Client: The target is an oxidoreductase from Stappia.

Target sequence: MVLLCLASASGVAAGQRADGVVLTIDGKIAGEGPRQFTLDDLEAMERESFTTWTPWHDAPVTFEGVPLAALMKHVGARGHLVSAKALNNYYVEYRDFDFARYKPIVAYKADGAYMEISDKGPLFVIFPFDSDPELRSATYLALSIWQLRWMTVQ

Starting minibinder: MKKLSLKEIRKELKKIIKFLKKLKNVVVNNPQAKFQVQALFKYLYELARQAPKVSKEDKEEVRKIIELFKEFGVKEKYIEQLKKAFKID

The predicted pose of the binder on its target:
């Protein structure tokens, strides 16, 4: 008698667990204390999608996520500096930045799939580089950040 | 990529230096810092294609960028490609 061993795939997508916080926003925001978001929380918000070239991929990628402008409005951000920090302590700063004009998103999907932590996920701040020639310059390349985990409004 | 004037290219060179110096405050072996250095290299190479005749001052700014790239471990063959593109010794 051959024992059939069925291994259950532990197919929990990064940040899909019910208690899984993937983003914390604090600082000069509405209300008291930090705001915390799961992937489900982000997916319930305003959604944007675009396909773009990036310097980091061999072919254009379709990203889906929350417009950064919508996210800042949602938390009631009232400051001139937004600091974004990744899981590996890499960080960028958006100083007096017009999120509505340049339309970066906090992407949670690439080419229809959630991004794993081991593959630059779960959250990637990315610009629609193909939509505006200005975006394919040092400034906006420098403002892109993967594995986003924290934002602080100052 | 939009074609830039020499004045605009000069401004971009200074932005690249500022960003690379900021990246040095992150551990130089950080995978995301190296990821950004790759993007900046491709961008700088494209700027050279647009402006084969840059000033001595602009060439000095490019030399500063090259030294910063070396600190991030950019291989010598890519450094030589940039030097050739900007006509730097």

The structures and binding effects discussed here are computed predictions, not experimental findings.

The binder's F35, in helix 2, rests against the target's W56, K120 and W146, and its backbone hydrogen-bonds to W56. F35M: good idea or bad idea for binding?

Consultant: Good idea, predicted affinity rises. Methionine keeps those neighbours but drops the backbone bond. The binder's A33 now meets the target's Y90, and binder Q36 bonds to target W56. A flexible side chain may let the helix settle better. This candidate becomes the reference, the design that further swaps build on.

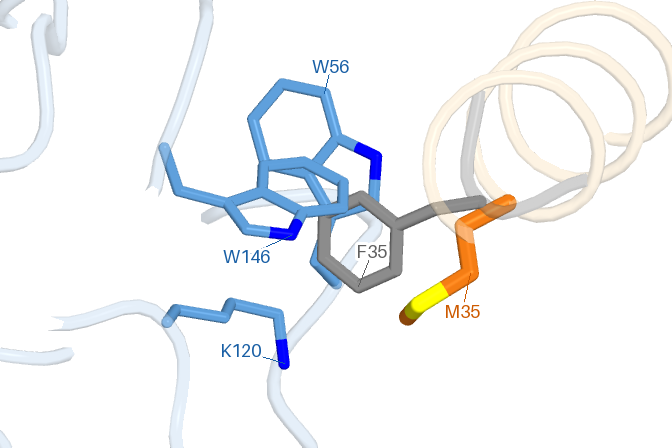
F35M is shown with the old side chain gray, the new one orange, and the target's W56, K120 and W146 blue. Dashes in these pictures mark polar contacts in a single prediction; some don't hold up in repeat predictions, and the text doesn't count them.

Client: The binder's P31, in helix 2, only grazes the target's N88. Is P31N likely to harm binding?

Consultant: No, it is predicted to be neutral. Asparagine finds no lasting partner, so this position probably contributes little. The reference keeps proline.

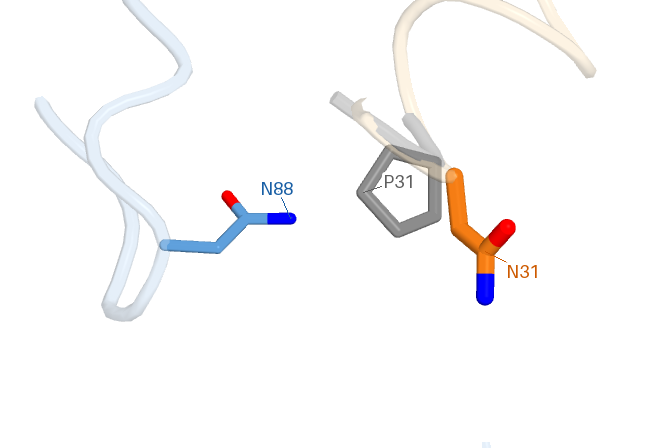
P31N appears beside the target's N88.

Client: The binder's K22, in helix 1, hydrogen-bonds to the backbone of the target's Y91. How would you categorise K22E?

Consultant: Affinity-reducing, by prediction. Glutamate makes no stable contact, plausibly because it cannot donate a hydrogen bond as lysine does.

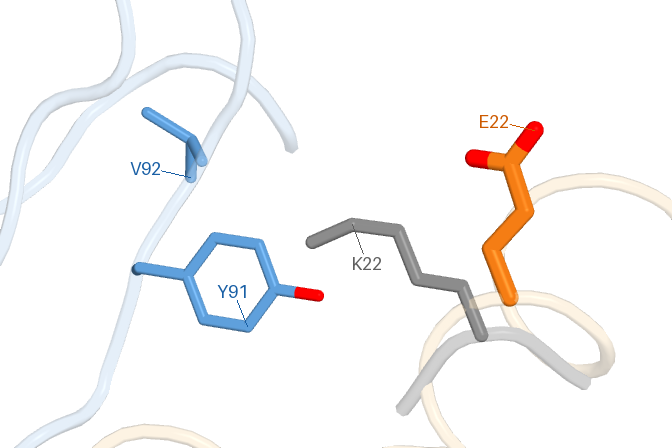
K22E is drawn with the target's Y91 and V92.

Client: The binder's F19, in helix 1, lies against the target's A142. How does F19K stack up against the reference?

Consultant: Behind it in predicted binding. Lysine still reaches A142, but the binder's M35 loses the target's K120, and binder Q36 loses target W56. A charged tip probably suits this nonpolar spot less than a ring does.

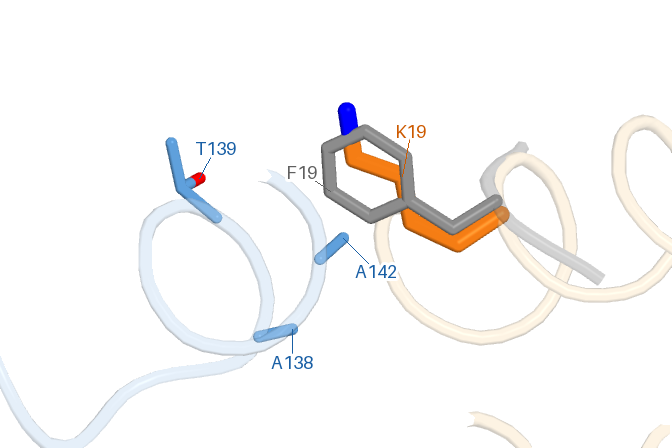
F19K is shown with the target's A138, T139 and A142.

Client: The binder's I16, in helix 1, brushes the target's A138, while its K22 and K42 bond to the target backbone at Y91 and P55. Would I16L/K22R/K42A make the binder better?

Consultant: Probably not; it looks far worse in the predictions. Leucine settles against A138, but arginine only skims the target's Y91 and V92, and alanine holds nothing. Losing both backbone bonds is a plausible cause, though the swaps' effects cannot be separated.

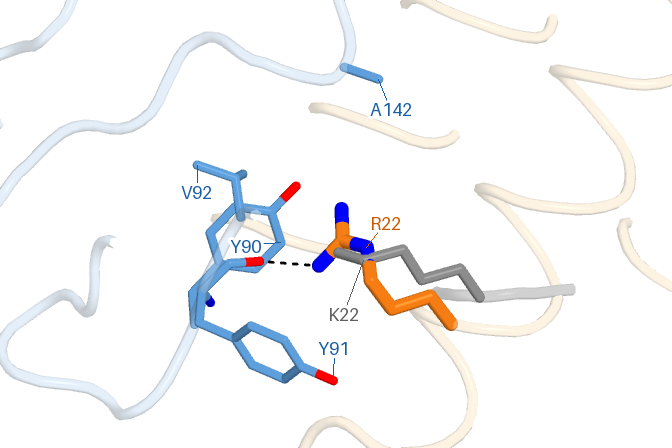
K22R appears with the target's Y90, Y91, V92 and A142.

Client: The binder's Q36, in helix 2, touches and hydrogen-bonds to the target's W56, and also bonds to the target backbone at L141 and S144. Describe how Q36K binds compared with the reference.

Consultant: It is predicted to bind much as the reference does. Lysine keeps the S144 bond, lies against the target's W56 and W146, and bonds to its Y90, while binder K42 loses target P55. Gains and losses seem to cancel, and glutamine stays.

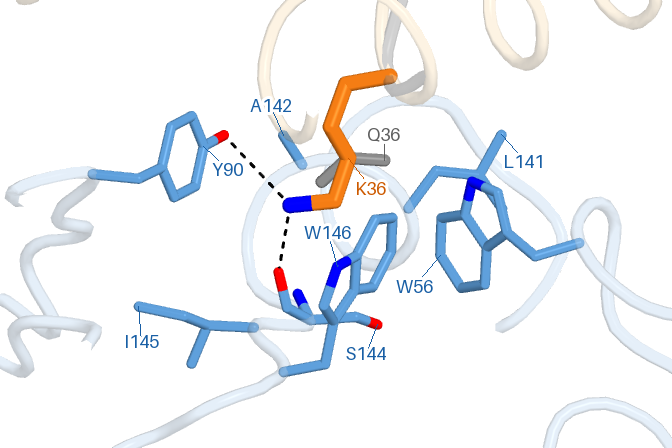
Q36K is drawn among the target's W56, Y90, L141, S144 and W146.

Client: The binder's V26, in helix 1, touches the target's Y91. Binder M35 meets the target's W56, K120 and W146, and Q36 has the bonds just described. V26I/M35E/Q36K: good idea or bad?

Consultant: Neither, really. Predicted binding holds steady. Isoleucine spans the target's Y90 and Y91, glutamate forms a salt bridge with K120 while touching W146, and lysine repeats its exchange of contacts. Binder K42 again loses its bond, perhaps offsetting the gains. The reference is unchanged.

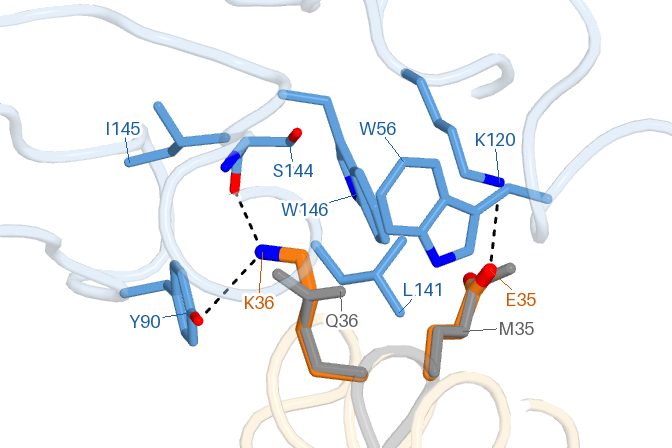
Q36K and M35E are shown with the target's W56, Y90, K120, S144 and W146.

Client: The binder's K2, in its opening loop, leans on the target's P133. Is K2H likely to be harmful?

Consultant: No, the computed effect is neutral. Histidine leans on the same proline, which apparently accepts either side chain. Lysine stays.

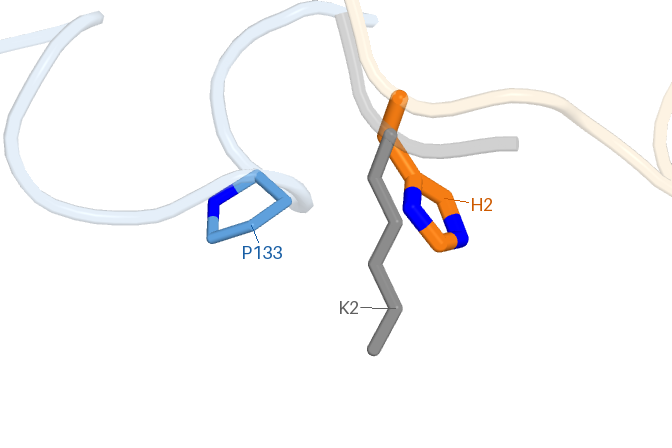
K2H appears beside the target's P133.

Client: The binder's E12, in helix 1, hydrogen-bonds to the backbone of the target's A138. Which category does E12K fall into?

Consultant: Strongly affinity-reducing, by prediction. The candidate cannot be placed reliably on the target, so its contacts are unknown. Glutamate probably accepts a bond from the backbone NH where a target helix begins, which lysine cannot do.

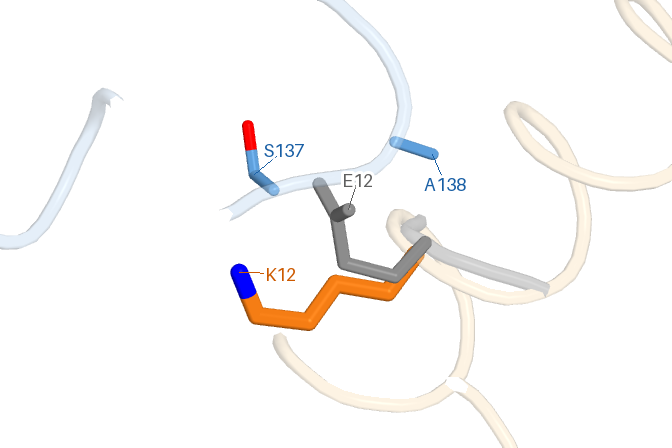
E12K, laid onto the reference's pose, is shown with the target's S137 and A138.

Client: Back to the binder's K22 and its bond to the target's Y91 backbone. How does K22I compare with the reference?

Consultant: Far behind it in modelled binding. Isoleucine has no lasting hold on the target. Together with K22E, this suggests that lysine's reach and hydrogen-bonding tip matter here.

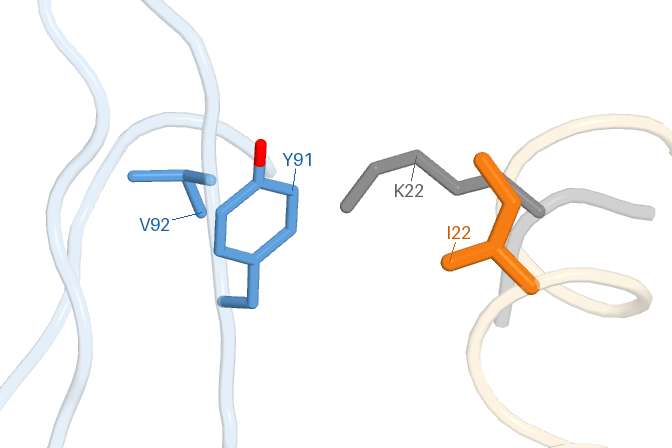
K22I is drawn with the target's Y91 and V92.

Client: The binder's A33, in helix 2, sits against the target's Y90. Would A33L improve the binder?

Consultant: Probably not; the prediction is much worse. Leucine loses that contact, binder M35 leaves target K120, and binder Q36 leaves target W56. The larger side chain may not fit, shifting the helix.

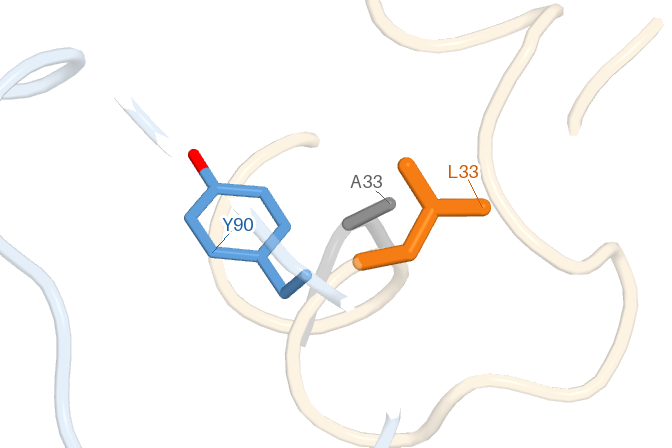
A33L appears beside the target's Y90.

Client: The binder's F19 and L23 touch the target's A142 and Y90, respectively. Binder Q32 lies against the target's Y90 and W146 and bonds to the latter's backbone. Describe how F19H/L23F/Q32Y binds.

Consultant: Far more weakly than the reference, according to the predictions. Histidine meets the target's A138 and A142, phenylalanine stays on Y90, and tyrosine touches the target's N88, Y90 and W146 without the backbone bond. Binder N30 also loses its bond to the N88 backbone. Crowding around Y90 is possible, but no single swap can be blamed.

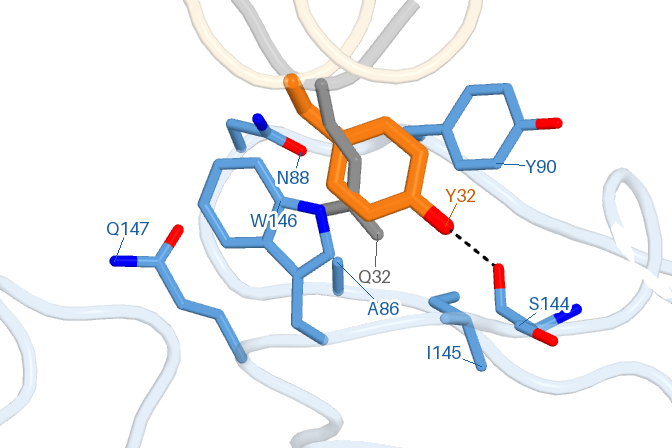
Q32Y is shown among the target's N88, Y90, I145 and W146.

Client: The binder's V27, in the loop after helix 1, has no regular contact with the target. V27F: good idea or bad?

Consultant: Good idea, computed affinity goes up. Phenylalanine lies against the target's Y90 and Y91, and binder E12 gains a bond to target S137. The ring likely covers aromatic surface that valine cannot reach. The reference now carries F35M/V27F.

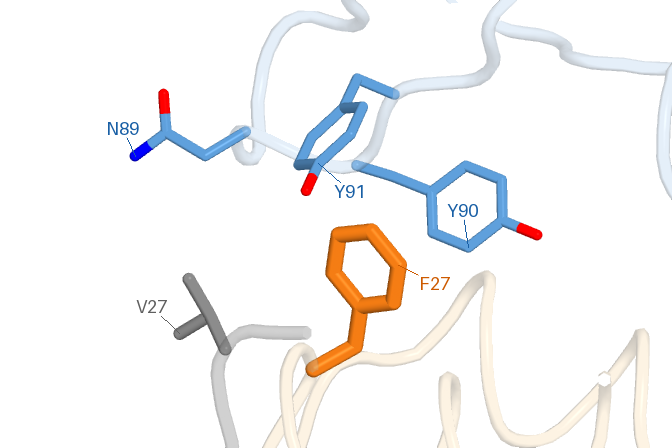
V27F is drawn with the target's N89, Y90 and Y91.

Client: The binder's K15, in helix 1, bonds to the target's T139. Binder F19 touches target A142, and binder K42 bonds to the target's P55 backbone. Is K15H/F19W/K42E likely to hurt?

Consultant: Yes, it is predicted to be very harmful. Tryptophan covers the target's A138 and A142, but histidine and glutamate hardly reach the old partners, and binder Q36 loses target W56. The missing hydrogen bonds may be responsible, as may tryptophan's bulk.

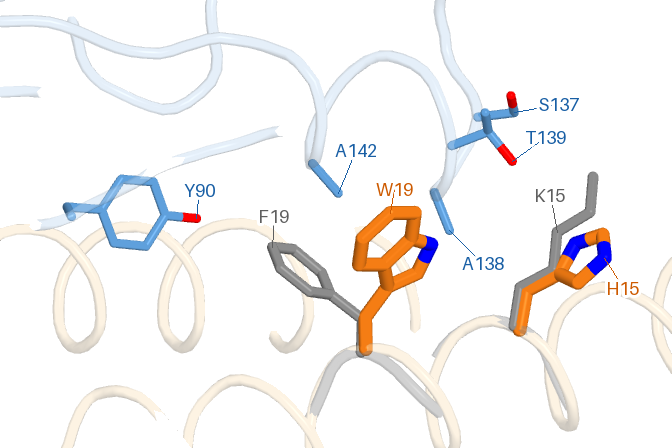
F19W and K15H appear with the target's A138, T139 and A142.

Client: The binder's E12 now bonds to the target's S137 and A138 backbone. Categorise E12R.

Consultant: Affinity-reducing, by a large predicted margin. Arginine bonds to the target's R136 backbone instead, and the binder's M1 and K2 lose the target's R136 and P133. Both positive replacements fare badly, suggesting that this site wants a negatively charged acceptor.

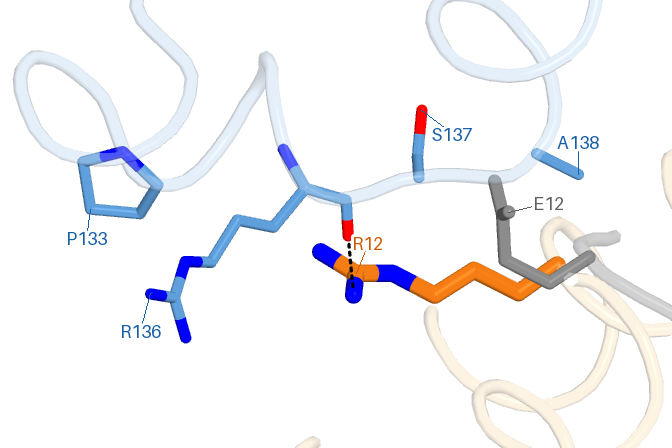
E12R is shown with the target's P133, R136, S137 and A138.

Client: The binder's K2 touches the target's P133, and binder F27 covers the target's Y90 and Y91. Binder Y43, in helix 2, rests on the target's S137, A138 and L141. How does K2V/F27W/Y43S stack up?

Consultant: Far behind the reference in predicted binding. Valine keeps P133, and tryptophan keeps both tyrosines and adds the target's N89, though binder V26 loses Y91. Serine scarcely reaches the target. Removing the Y43 ring is a likely cost, but this candidate does not isolate it.

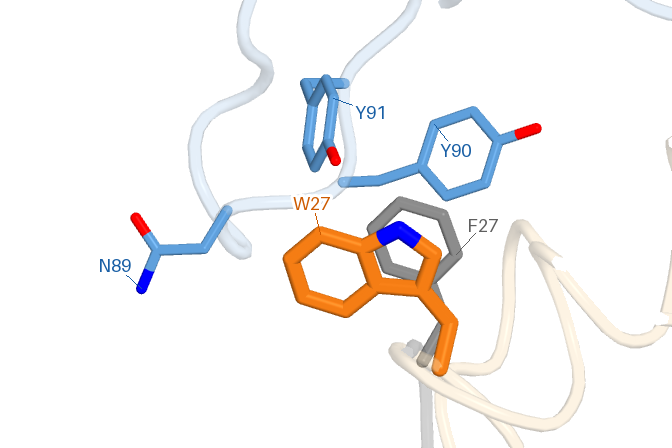
F27W is drawn with the target's N89, Y90 and Y91.

Client: The binder's I16 and L40, on helices 1 and 2, each graze the target's A138, while binder M35 touches the target's K120 and W146. Would I16L/M35E/L40F make the binder better?

Consultant: Probably, yes; predicted binding improves. Leucine meets A138, glutamate forms a salt bridge with K120 and keeps W146, and phenylalanine covers the target's L141 and A142. Binder F19 gains the target's A138 and T139, though binder Q36 loses its bond to target W56. Fuller packing along the target helix may help, but the credit belongs to the set: I16L and M35E also appear in candidates that bring no gain. All three swaps enter the reference.

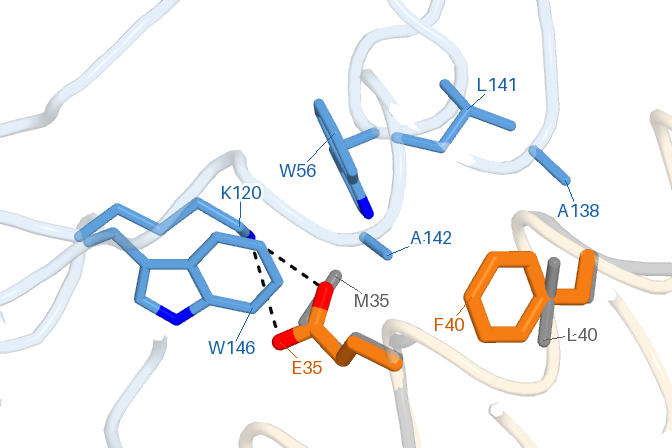
M35E and L40F appear with the target's K120, A138, L141, A142 and W146.

Client: Which design comes out best overall?

Consultant: That one, which is I16L/V27F/F35E/L40F relative to the start. It is predicted to bind far better than the starting design, and its interface is modelled with confidence.

Final sequence: MKKLSLKEIRKELKKLIKFLKKLKNVFVNNPQAKEQVQAFFKYLYELARQAPKVSKEDKEEVRKIIELFKEFGVKEKYIEQLKKAFKID

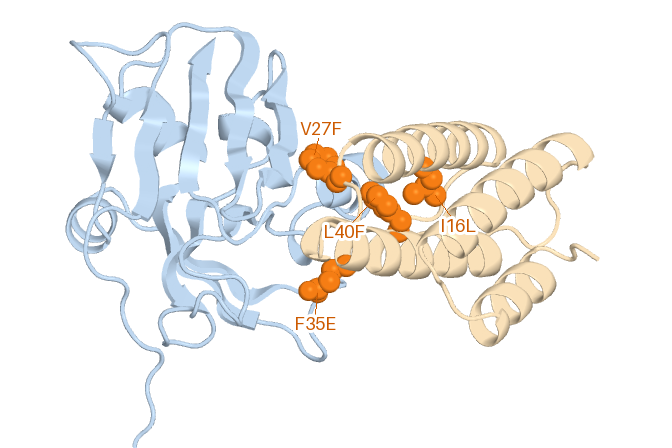
The whole final complex shows the target in pale blue and the binder in pale orange, with side chains that differ from the start as orange spheres.

Client: What does this target want from a binder?

Consultant: The predictions favor nonpolar cover over two patches. The target's A138, L141 and A142 take the binder's L16, F19, F40 and Y43. The target's Y90 and Y91 take the binder's L23, V26, a phenylalanine at 27 and a small alanine at 33.

They also favor keeping the polar contacts around those patches, most clearly glutamate at binder position 12 and lysine at 22, although that lysine ends up resting against Y91 without its earlier bond. The binder's K15, N30, Q32, Q36 and K42 supply hydrogen bonds whose individual worth is less certain. At binder position 35, facing the target's K120 and W146, methionine does better than phenylalanine, and glutamate works in combination. Binder positions 2, 31 and 36 tolerate the single swaps tried.

The predictions argue against a positive charge at binder position 12, lysine at 19, glutamate or isoleucine at 22, and leucine at 33. Shrinking the binder's Y43 or replacing its K15, Q32 or K42 also looks risky, though that evidence comes only from combined swaps.